Designing a nanobody against a VapC toxin

The target, a type II toxin-antitoxin VapC family toxin from an unclassified Methylocystis: MSLVLDSSVALAYCFDEEITPQILATFDRVIDEGIVVPSLWRYEVANVLALAERRGRVTLGFPKIAFDRFEKISIVLDEESDEQAWTTTIRLAALYNLTVYDAAYLELAQRRRLPLATLDAALAQAARVAGVETLI

The starting nanobody: QVQLVESGGGLVQPGGSLRLSCVDSRSILMFFSVNWYRQAPGKERELVAALFTDESTNYADSVKGRFTISRDNAKNTVYLQMRDLKPEDTAVYYCNLGGPRRGGTNPWGQGTQVTVSS

Computed backbone of the complex, before any changes:
Amino acid sequence: MSLVLDSSVALAYCFDEEITPQILATFDRVIDEGIVVPSLWRYEVANVLALAERRGRVTLGFPKIAFDRFEKISIVLDEESDEQAWTTTIRLAALYNLTVYDAAYLELAQRRRLPLATLDAALAQAARVAGVETLI
Amino acid sequence: QVQLVESGGGLVQPGGSLRLSCVDSRSILMFFSVNWYRQAPGKERELVAALFTDESTNYADSVKGRFTISRDNAKNTVYLQMRDLKPEDTAVYYCNLGGPRRGGTNPWGQGTQVTVSS
Repeated sequence: MSLVLDSSVALAYCFDEEITPQILATFDRVIDEGIVVPSLWRYEVANVLALAERRGRVTLGFPKIAFDRFEKISIVLDEESDEQAWTTTIRLAALYNLTVYDAAYLELAQRRRLPLATLDAALAQAARVAGVETLI
Repeated sequence: QVQLVESGGGLVQPGGSLRLSCVDSRSILMFFSVNWYRQAPGKERELVAALFTDESTNYADSVKGRFTISRDNAKNTVYLQMRDLKPEDTAVYYCNLGGPRRGGTNPWGQGTQVTVSS
């Protein structure tokens, strides 16, 4: 059974200082079961890595290395997430005081009845209140 | 559960060489920085070498020029090639995932013993 992986956890796999035993434990499930993400996920990951490279946090060319590694896991883009953006997702954002971007992960996890992995405390708390299992 | 297995240790004379291996059957080594630590009797565990996610490397001053960390993705293995071994290199050696940290981070394997003596 897959899981919803927000970009904060995906990016924690990429940055050495963000790796914890808890983050490593979630990776077992990611490798075994794959992830389901909204289409914005790819842009969020790419944007953070591009900025990290521009600012010298990582060496030149690191984003390509990271993308190649992500291509080795099963990543399913959810086809319904964009359709929910102006309906369910914005309502969840208002209800739980989340950004619309964070609410997209909650909406996807709730609709597909999948667990959610996130490092964002507000998103994790909203997920638990909404009855979505959190992995972190 | 993430588990790393170290091997390749042994008894060697000063000036000798050994190659340590760190394996994980689930092929996760290529996704993370991998570090070698060592612990001599009565001492704290210390970082020896790091292979970062961008393929750059870093070494403790005491081993620079003698030790080389490398990765073979086809075999899901990270190596520590040790040359010109000295008695002060005697320790249990461990590999560990994530960014290098003082003392490392859980979980730990059993390690592999390296003993350098005449």

The site is mostly helical, with a hydrophobic patch (Ile19, Leu24, Phe27, Ile31), acids (Asp16, Glu17, Asp28, Asp32) and bases (Arg69, Lys72). Every structure and binding verdict here comes from computation, not experiment. Residues are numbered sequentially, not by an antibody scheme. Substitutions are always in the binder, and each design is made from and compared with the reference, the best design so far.

Design 1. CDR2's Thr53 packs on the target's Phe62 and hydrogen-bonds through its backbone to Arg69. What does Thr53 to Glu do? Prediction: affinity falls sharply, and no reliable pose emerges. A carboxylate probably sits badly near Phe62 and the target's acidic Asp16.

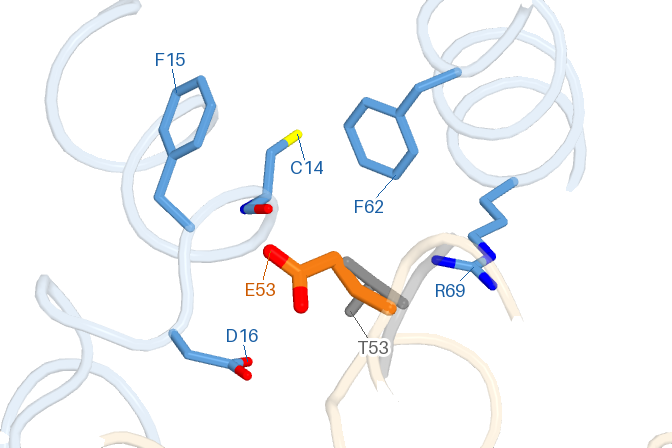
Thr53 to Glu near the target's Asp16, Phe62 and Arg69, with the old side chain gray, the new orange and target residues blue. Throughout, dashed lines are the polar contacts of just the one model drawn; the text follows the consensus of the predictions, so the two can differ.

Design 2. In CDR1, Ile28 and Phe31 both touch the target's Phe27, with Phe31 also reaching Ile31, Arg69 and Ile73; CDR3's Thr105 grazes Pro21. What follows from Ile28 to Leu, Phe31 to Tyr and Thr105 to Leu together? Prediction: a steep fall in affinity. The pose is uncertain, and no single substitution can be blamed.

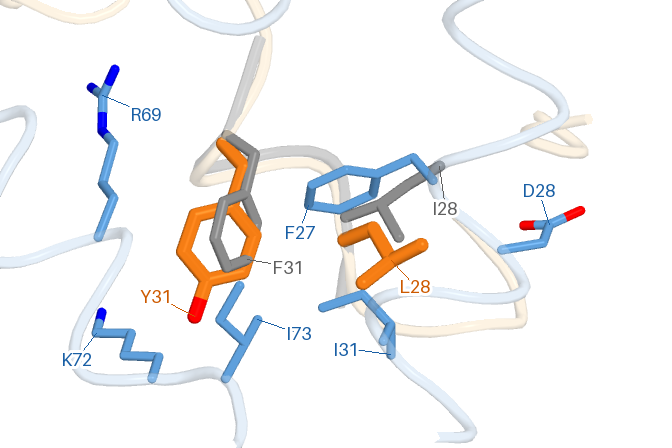
Phe31 to Tyr and Ile28 to Leu, overlaid on the earlier pose by the target's Phe27 and Ile31.

Design 3. CDR3's Arg101 hydrogen-bonds to the backbone of the target's Ile19. How does Arg101 to Leu fare? Prediction: affinity stays about level. Leucine makes no lasting contact, but the binder's Arg102 now bonds to the target's backbone at Glu17 and Ile19, perhaps compensating.

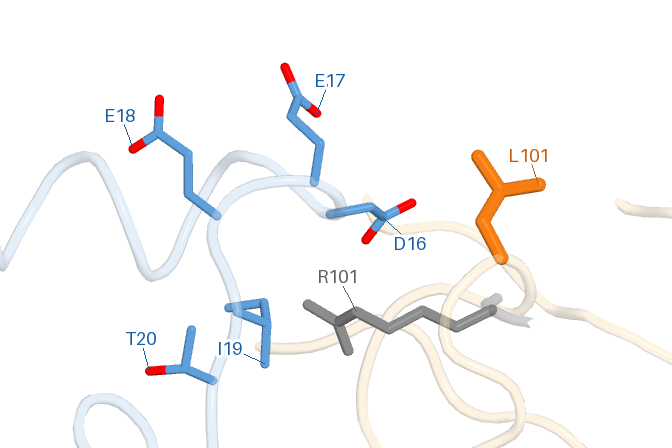
Arg101 to Leu near the target's Glu17 and Ile19.

Design 4. CDR3's Gly99 shares a backbone hydrogen bond with the target's Asp16. What about Gly99 to Arg? Prediction: affinity barely moves. The bond survives, and new packing on the target's Glu17 and Ile19 apparently adds little.

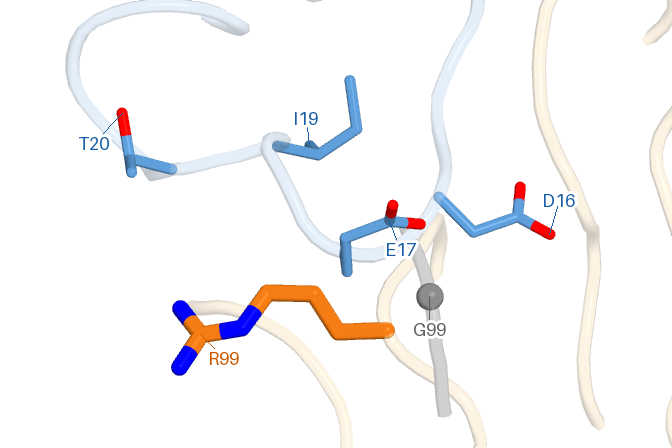
Gly99 to Arg beside the target's Asp16, Glu17 and Ile19.

Design 5. CDR3's Arg102 has no lasting contact with the target. What comes of Arg102 to Leu? Prediction: affinity rises, and this becomes the reference. Leucine makes no lasting contact either, so the effect may be indirect: the binder's Phe52 and Thr53 gain contacts with the target's Asp16.

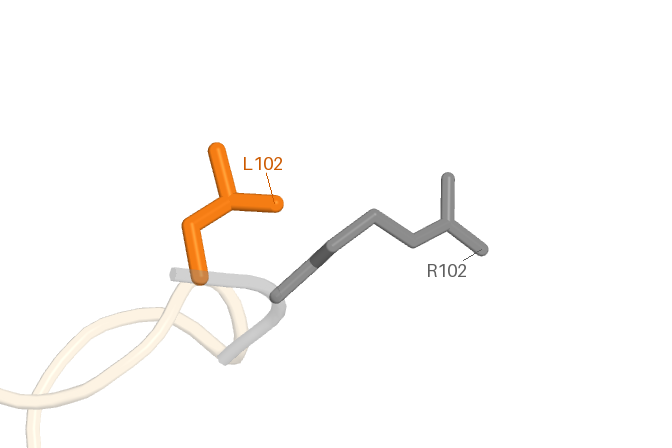
Arg102 to Leu, with no target residue near enough to draw.

Design 6. CDR1's Arg26 forms salt bridges with the target's Asp28 and Asp32, Thr53 now hydrogen-bonds to Cys14, Asp16 and Arg69, and Arg101 has no stable partner. What do Arg26 to Lys, Thr53 to Leu and Arg101 to Lys do together? Prediction: affinity rises greatly, and all three carry forward. Lys26 keeps the bridge to the target's Asp32, Leu53 packs on Cys14, Phe15, Asp16 and Phe62, and Lys101 meets Glu17 and Thr20. Better packing may contribute, but this design cannot divide the credit.

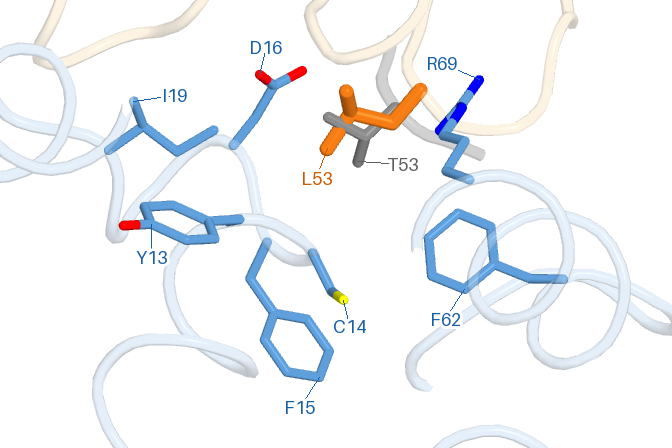
Thr53 to Leu among the target's Cys14, Phe15, Asp16 and Phe62.

Design 7. CDR1's Phe32 rests on the target's Ile19, Leu24 and Phe27. What does a hydroxyl do, in Phe32 to Tyr? Prediction: affinity falls a long way. Tyrosine keeps the target's Leu24 and reaches Ile31 but loses Ile19 and Phe27, suggesting that this nonpolar patch accommodates the hydroxyl poorly.

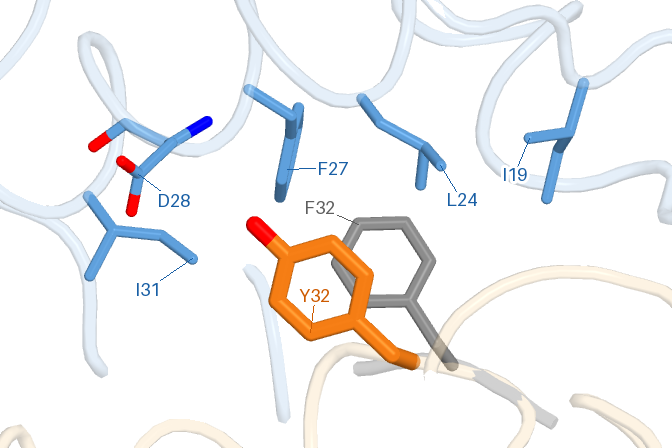
Phe32 to Tyr by the target's Ile19, Leu24, Phe27 and Ile31.

Design 8. CDR2's Phe52 only brushes the target's Asp16. What does the same chemistry do here, in Phe52 to Tyr? Prediction: affinity rises, giving a new reference. Tyrosine also just brushes Asp16, so its own contacts offer no explanation. Elsewhere, the binder's Lys26, Ile28 and Phe32 gain packing on the target's Asp32, Asp28 and Tyr13, respectively.

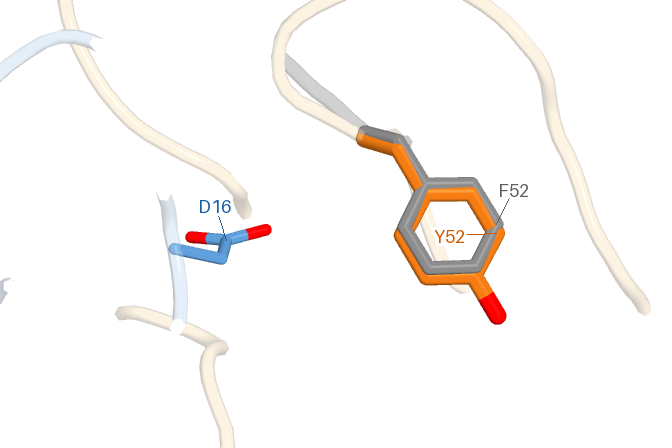
Phe52 to Tyr near the target's Asp16.

Design 9. Phe31 lies against the target's Phe27, Ile31, Arg69, Lys72 and Ile73. With both bases and nonpolar groups nearby, how does Phe31 to Glu fare? Prediction: affinity falls steeply, with no dependable pose. Charge attraction probably cannot replace the ring's broad packing.

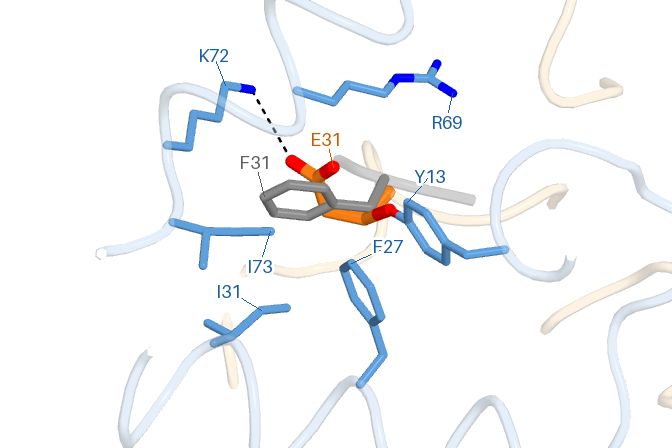
Phe31 to Glu near the target's Phe27, Ile31, Arg69 and Lys72.

Design 10. Lys26 forms salt bridges with the target's Asp28 and Asp32 and packs on both and on Ile31. What does the reversal Lys26 to Arg do? Prediction: affinity falls. Arginine keeps the bridges but packs only on the target's Asp28, so lysine's advantage seems to be fit rather than charge.

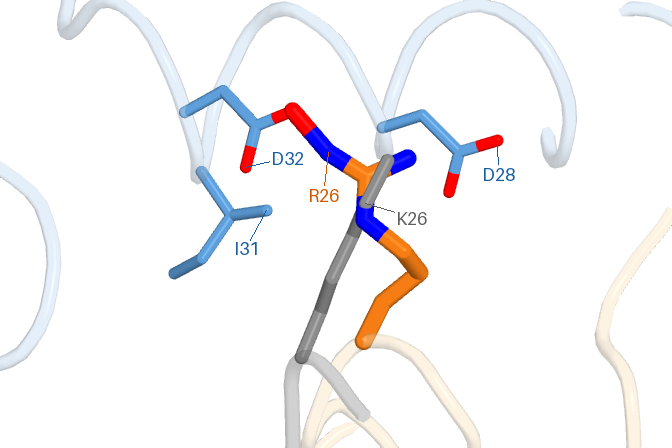
Lys26 to Arg by the target's Asp28, Ile31 and Asp32.

Design 11. CDR1's Met30 bonds through its backbone to the target's Arg69, Phe31 spans the surface from Phe27 to Ile73, and Gly99 now skims Asp16. What results from Met30 to Ala, Phe31 to Gln and Gly99 to Glu? Prediction: a large fall in affinity. No pose can be trusted; losing the ring is a plausible cause, but it is not isolated.

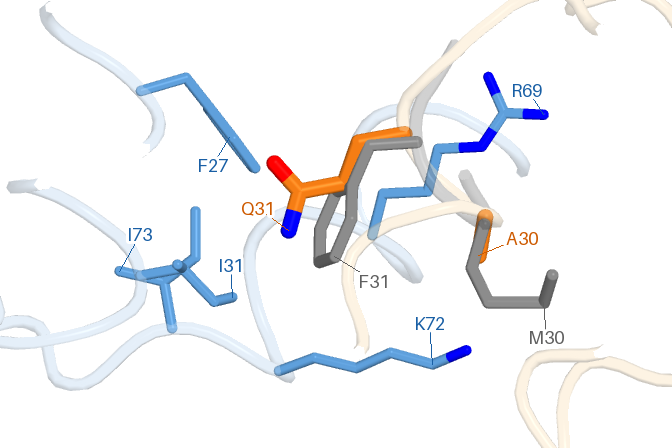
Phe31 to Gln and Met30 to Ala, overlaid on the earlier pose by the target's Phe27, Arg69 and Lys72.

Design 12. Leu53 packs on the target's Cys14, Phe15, Asp16 and Phe62. How does Leu53 to Thr compare? Prediction: affinity falls. Threonine regains hydrogen bonds to the target's Cys14 and Asp16 but packs only on Asp16. Nonpolar filling appears to be worth more here than those bonds.

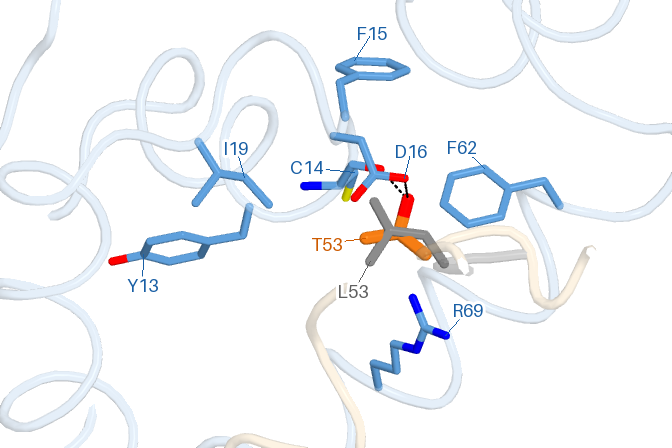
Leu53 to Thr among the target's Cys14, Phe15, Asp16 and Phe62.

Design 13. CDR3's Pro100 sits against the target's Asp16 and Glu17. What happens with Pro100 to Leu? Prediction: affinity falls sharply. Leucine touches only Glu17, and proline's rigid ring may have been holding the loop in shape.

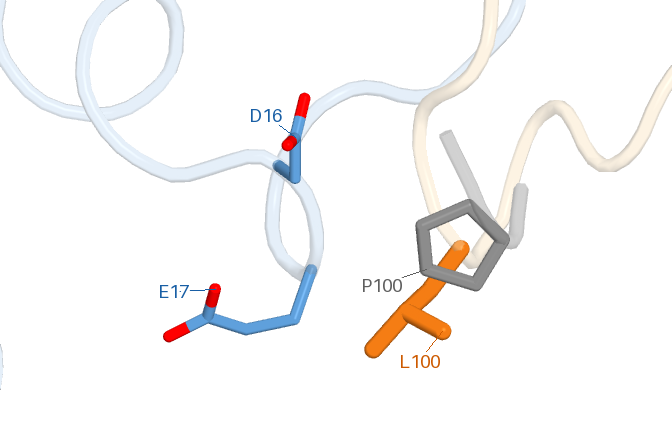
Pro100 to Leu beside the target's Asp16 and Glu17.

Design 14. Phe31 and Leu53 pack around the target's Phe27 and Phe62, respectively, and Leu102 now lies on Ile19, Thr20, Pro21 and Leu24. What do Phe31 to Tyr, Leu53 to Phe and Leu102 to Met yield? Prediction: affinity falls heavily. Tyr31 keeps the old contacts, Phe53 trades the target's Phe15 and Asp16 for Ile65, Ala66 and Arg69, and Met102 loses steady contact. Any of them could be responsible.

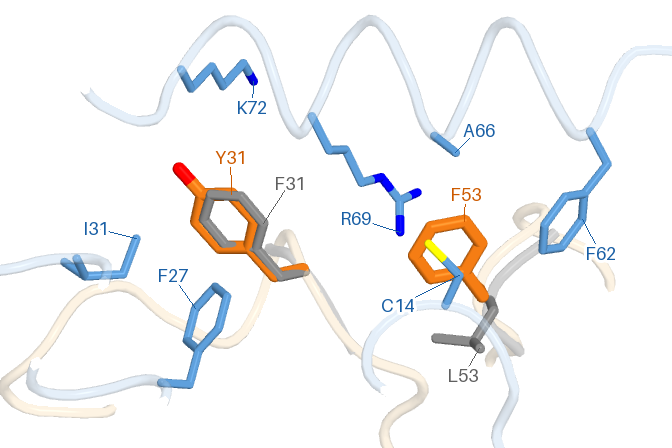
Leu53 to Phe and Phe31 to Tyr near the target's Phe27, Phe62 and Arg69.

Design 15. Met30's steady contact is its backbone bond to the target's Arg69. What about Met30 to Gln? Prediction: a large fall in affinity. Glutamine keeps that bond and adds one to the target's Lys72, so its contacts do not explain the loss. Methionine may support CDR1's shape, since the binder's Lys26 and Ile28 lose some packing.

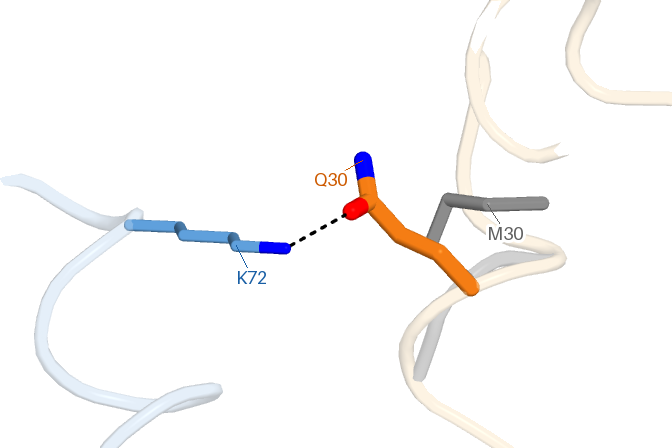
Met30 to Gln beside the target's Lys72.

Design 16. Leu102 covers the target's Ile19, Thr20, Pro21 and Leu24. What is the effect of Leu102 to Ser? Prediction: affinity falls far. Serine holds none of these contacts, probably being too short and polar for this surface.

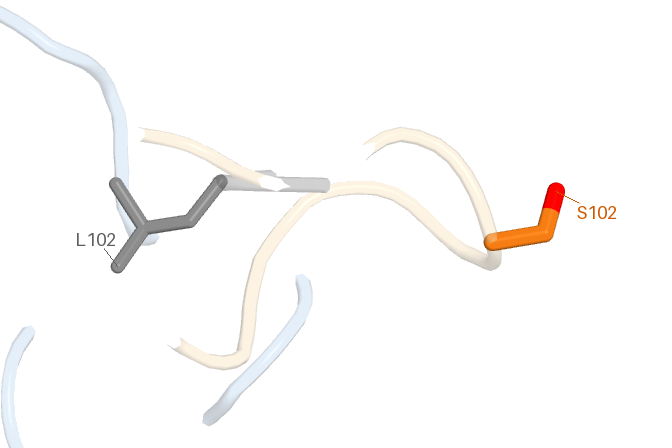
Leu102 to Ser, with the old binder overlaid on the new pose and no target residue within drawing range.

Design 17. The binder's Ile28 packs on the target's Phe27 and Asp28. What does an isomer do, in Ile28 to Leu alone? Prediction: affinity falls steeply. Leucine keeps the target's Phe27 but swaps Asp28 for Ile31. With hydrophobicity nearly unchanged, the position of the branch probably matters.

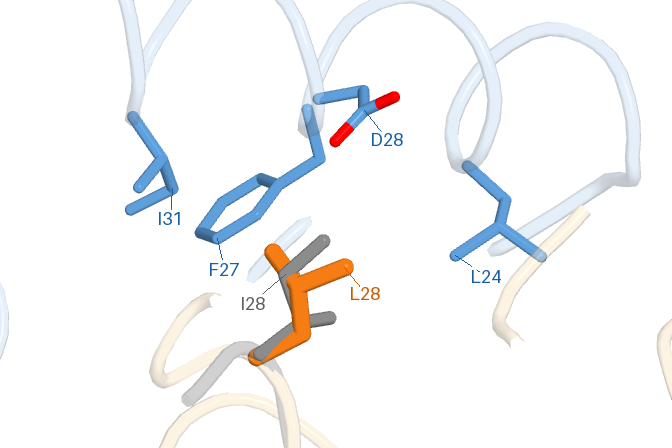
Ile28 to Leu by the target's Phe27, Asp28 and Ile31.

Design 18. Leu102 rests on the target's Ile19, Thr20, Pro21 and Leu24. How does Leu102 to Pro fare? Prediction: affinity falls greatly. Proline makes no lasting contact; although nonpolar, it lacks leucine's reach and may bend the loop.

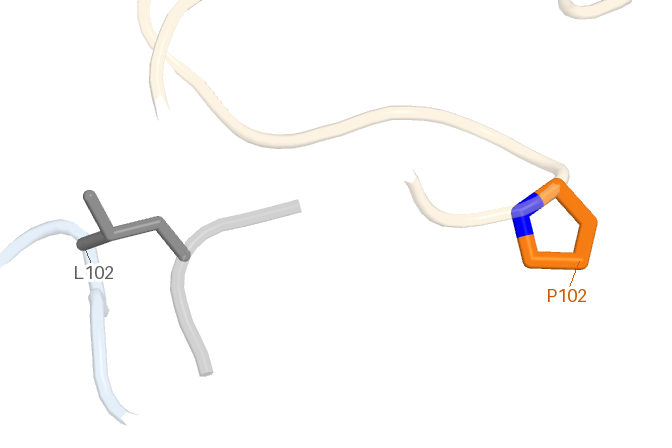
Leu102 to Pro, with the old binder overlaid on the new pose and no target residue near enough to show.

The best overall is design 8, carrying Lys26, Tyr52, Leu53, Lys101 and Leu102. Its interface is modelled with confidence, and its predicted affinity is far above the starting nanobody's.

Its sequence: QVQLVESGGGLVQPGGSLRLSCVDSKSILMFFSVNWYRQAPGKERELVAALYLDESTNYADSVKGRFTISRDNAKNTVYLQMRDLKPEDTAVYYCNLGGPKLGGTNPWGQGTQVTVSS

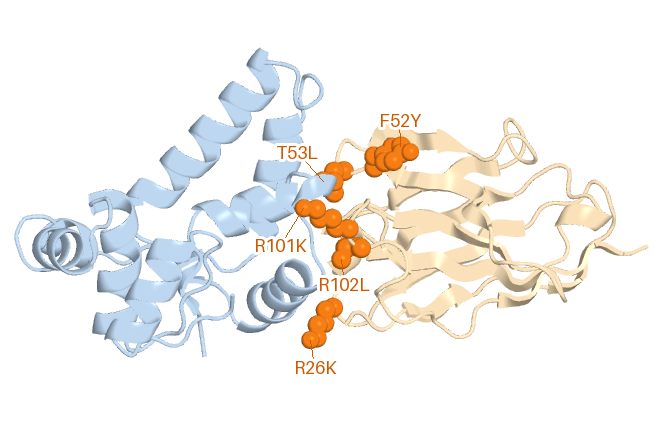
The final complex, with the target pale blue, the binder pale orange and the changed side chains as orange spheres.

What does this target want from a binder? The predictions favor closely fitted nonpolar side chains: Ile28, Phe31 and Phe32 around the target's Phe27, Leu53 between its Phe15 and Phe62, and Leu102 over its Ile19 and Leu24. They prefer lysine to arginine at binder position 26, facing the target's Asp28 and Asp32. They also favor Met30, Tyr52 and Pro100, possibly for their effects on loop shape. The binder's Lys101 contacts the target's Glu17, but its own contribution is never isolated.

The predictions argue against acids at binder positions 31 and 53, a hydroxyl on the ring at 32, glutamine at 30, and serine or proline at 102. Even leucine for isoleucine at 28 is costly in the models, and an extra hydrogen bond is no guarantee of higher predicted affinity.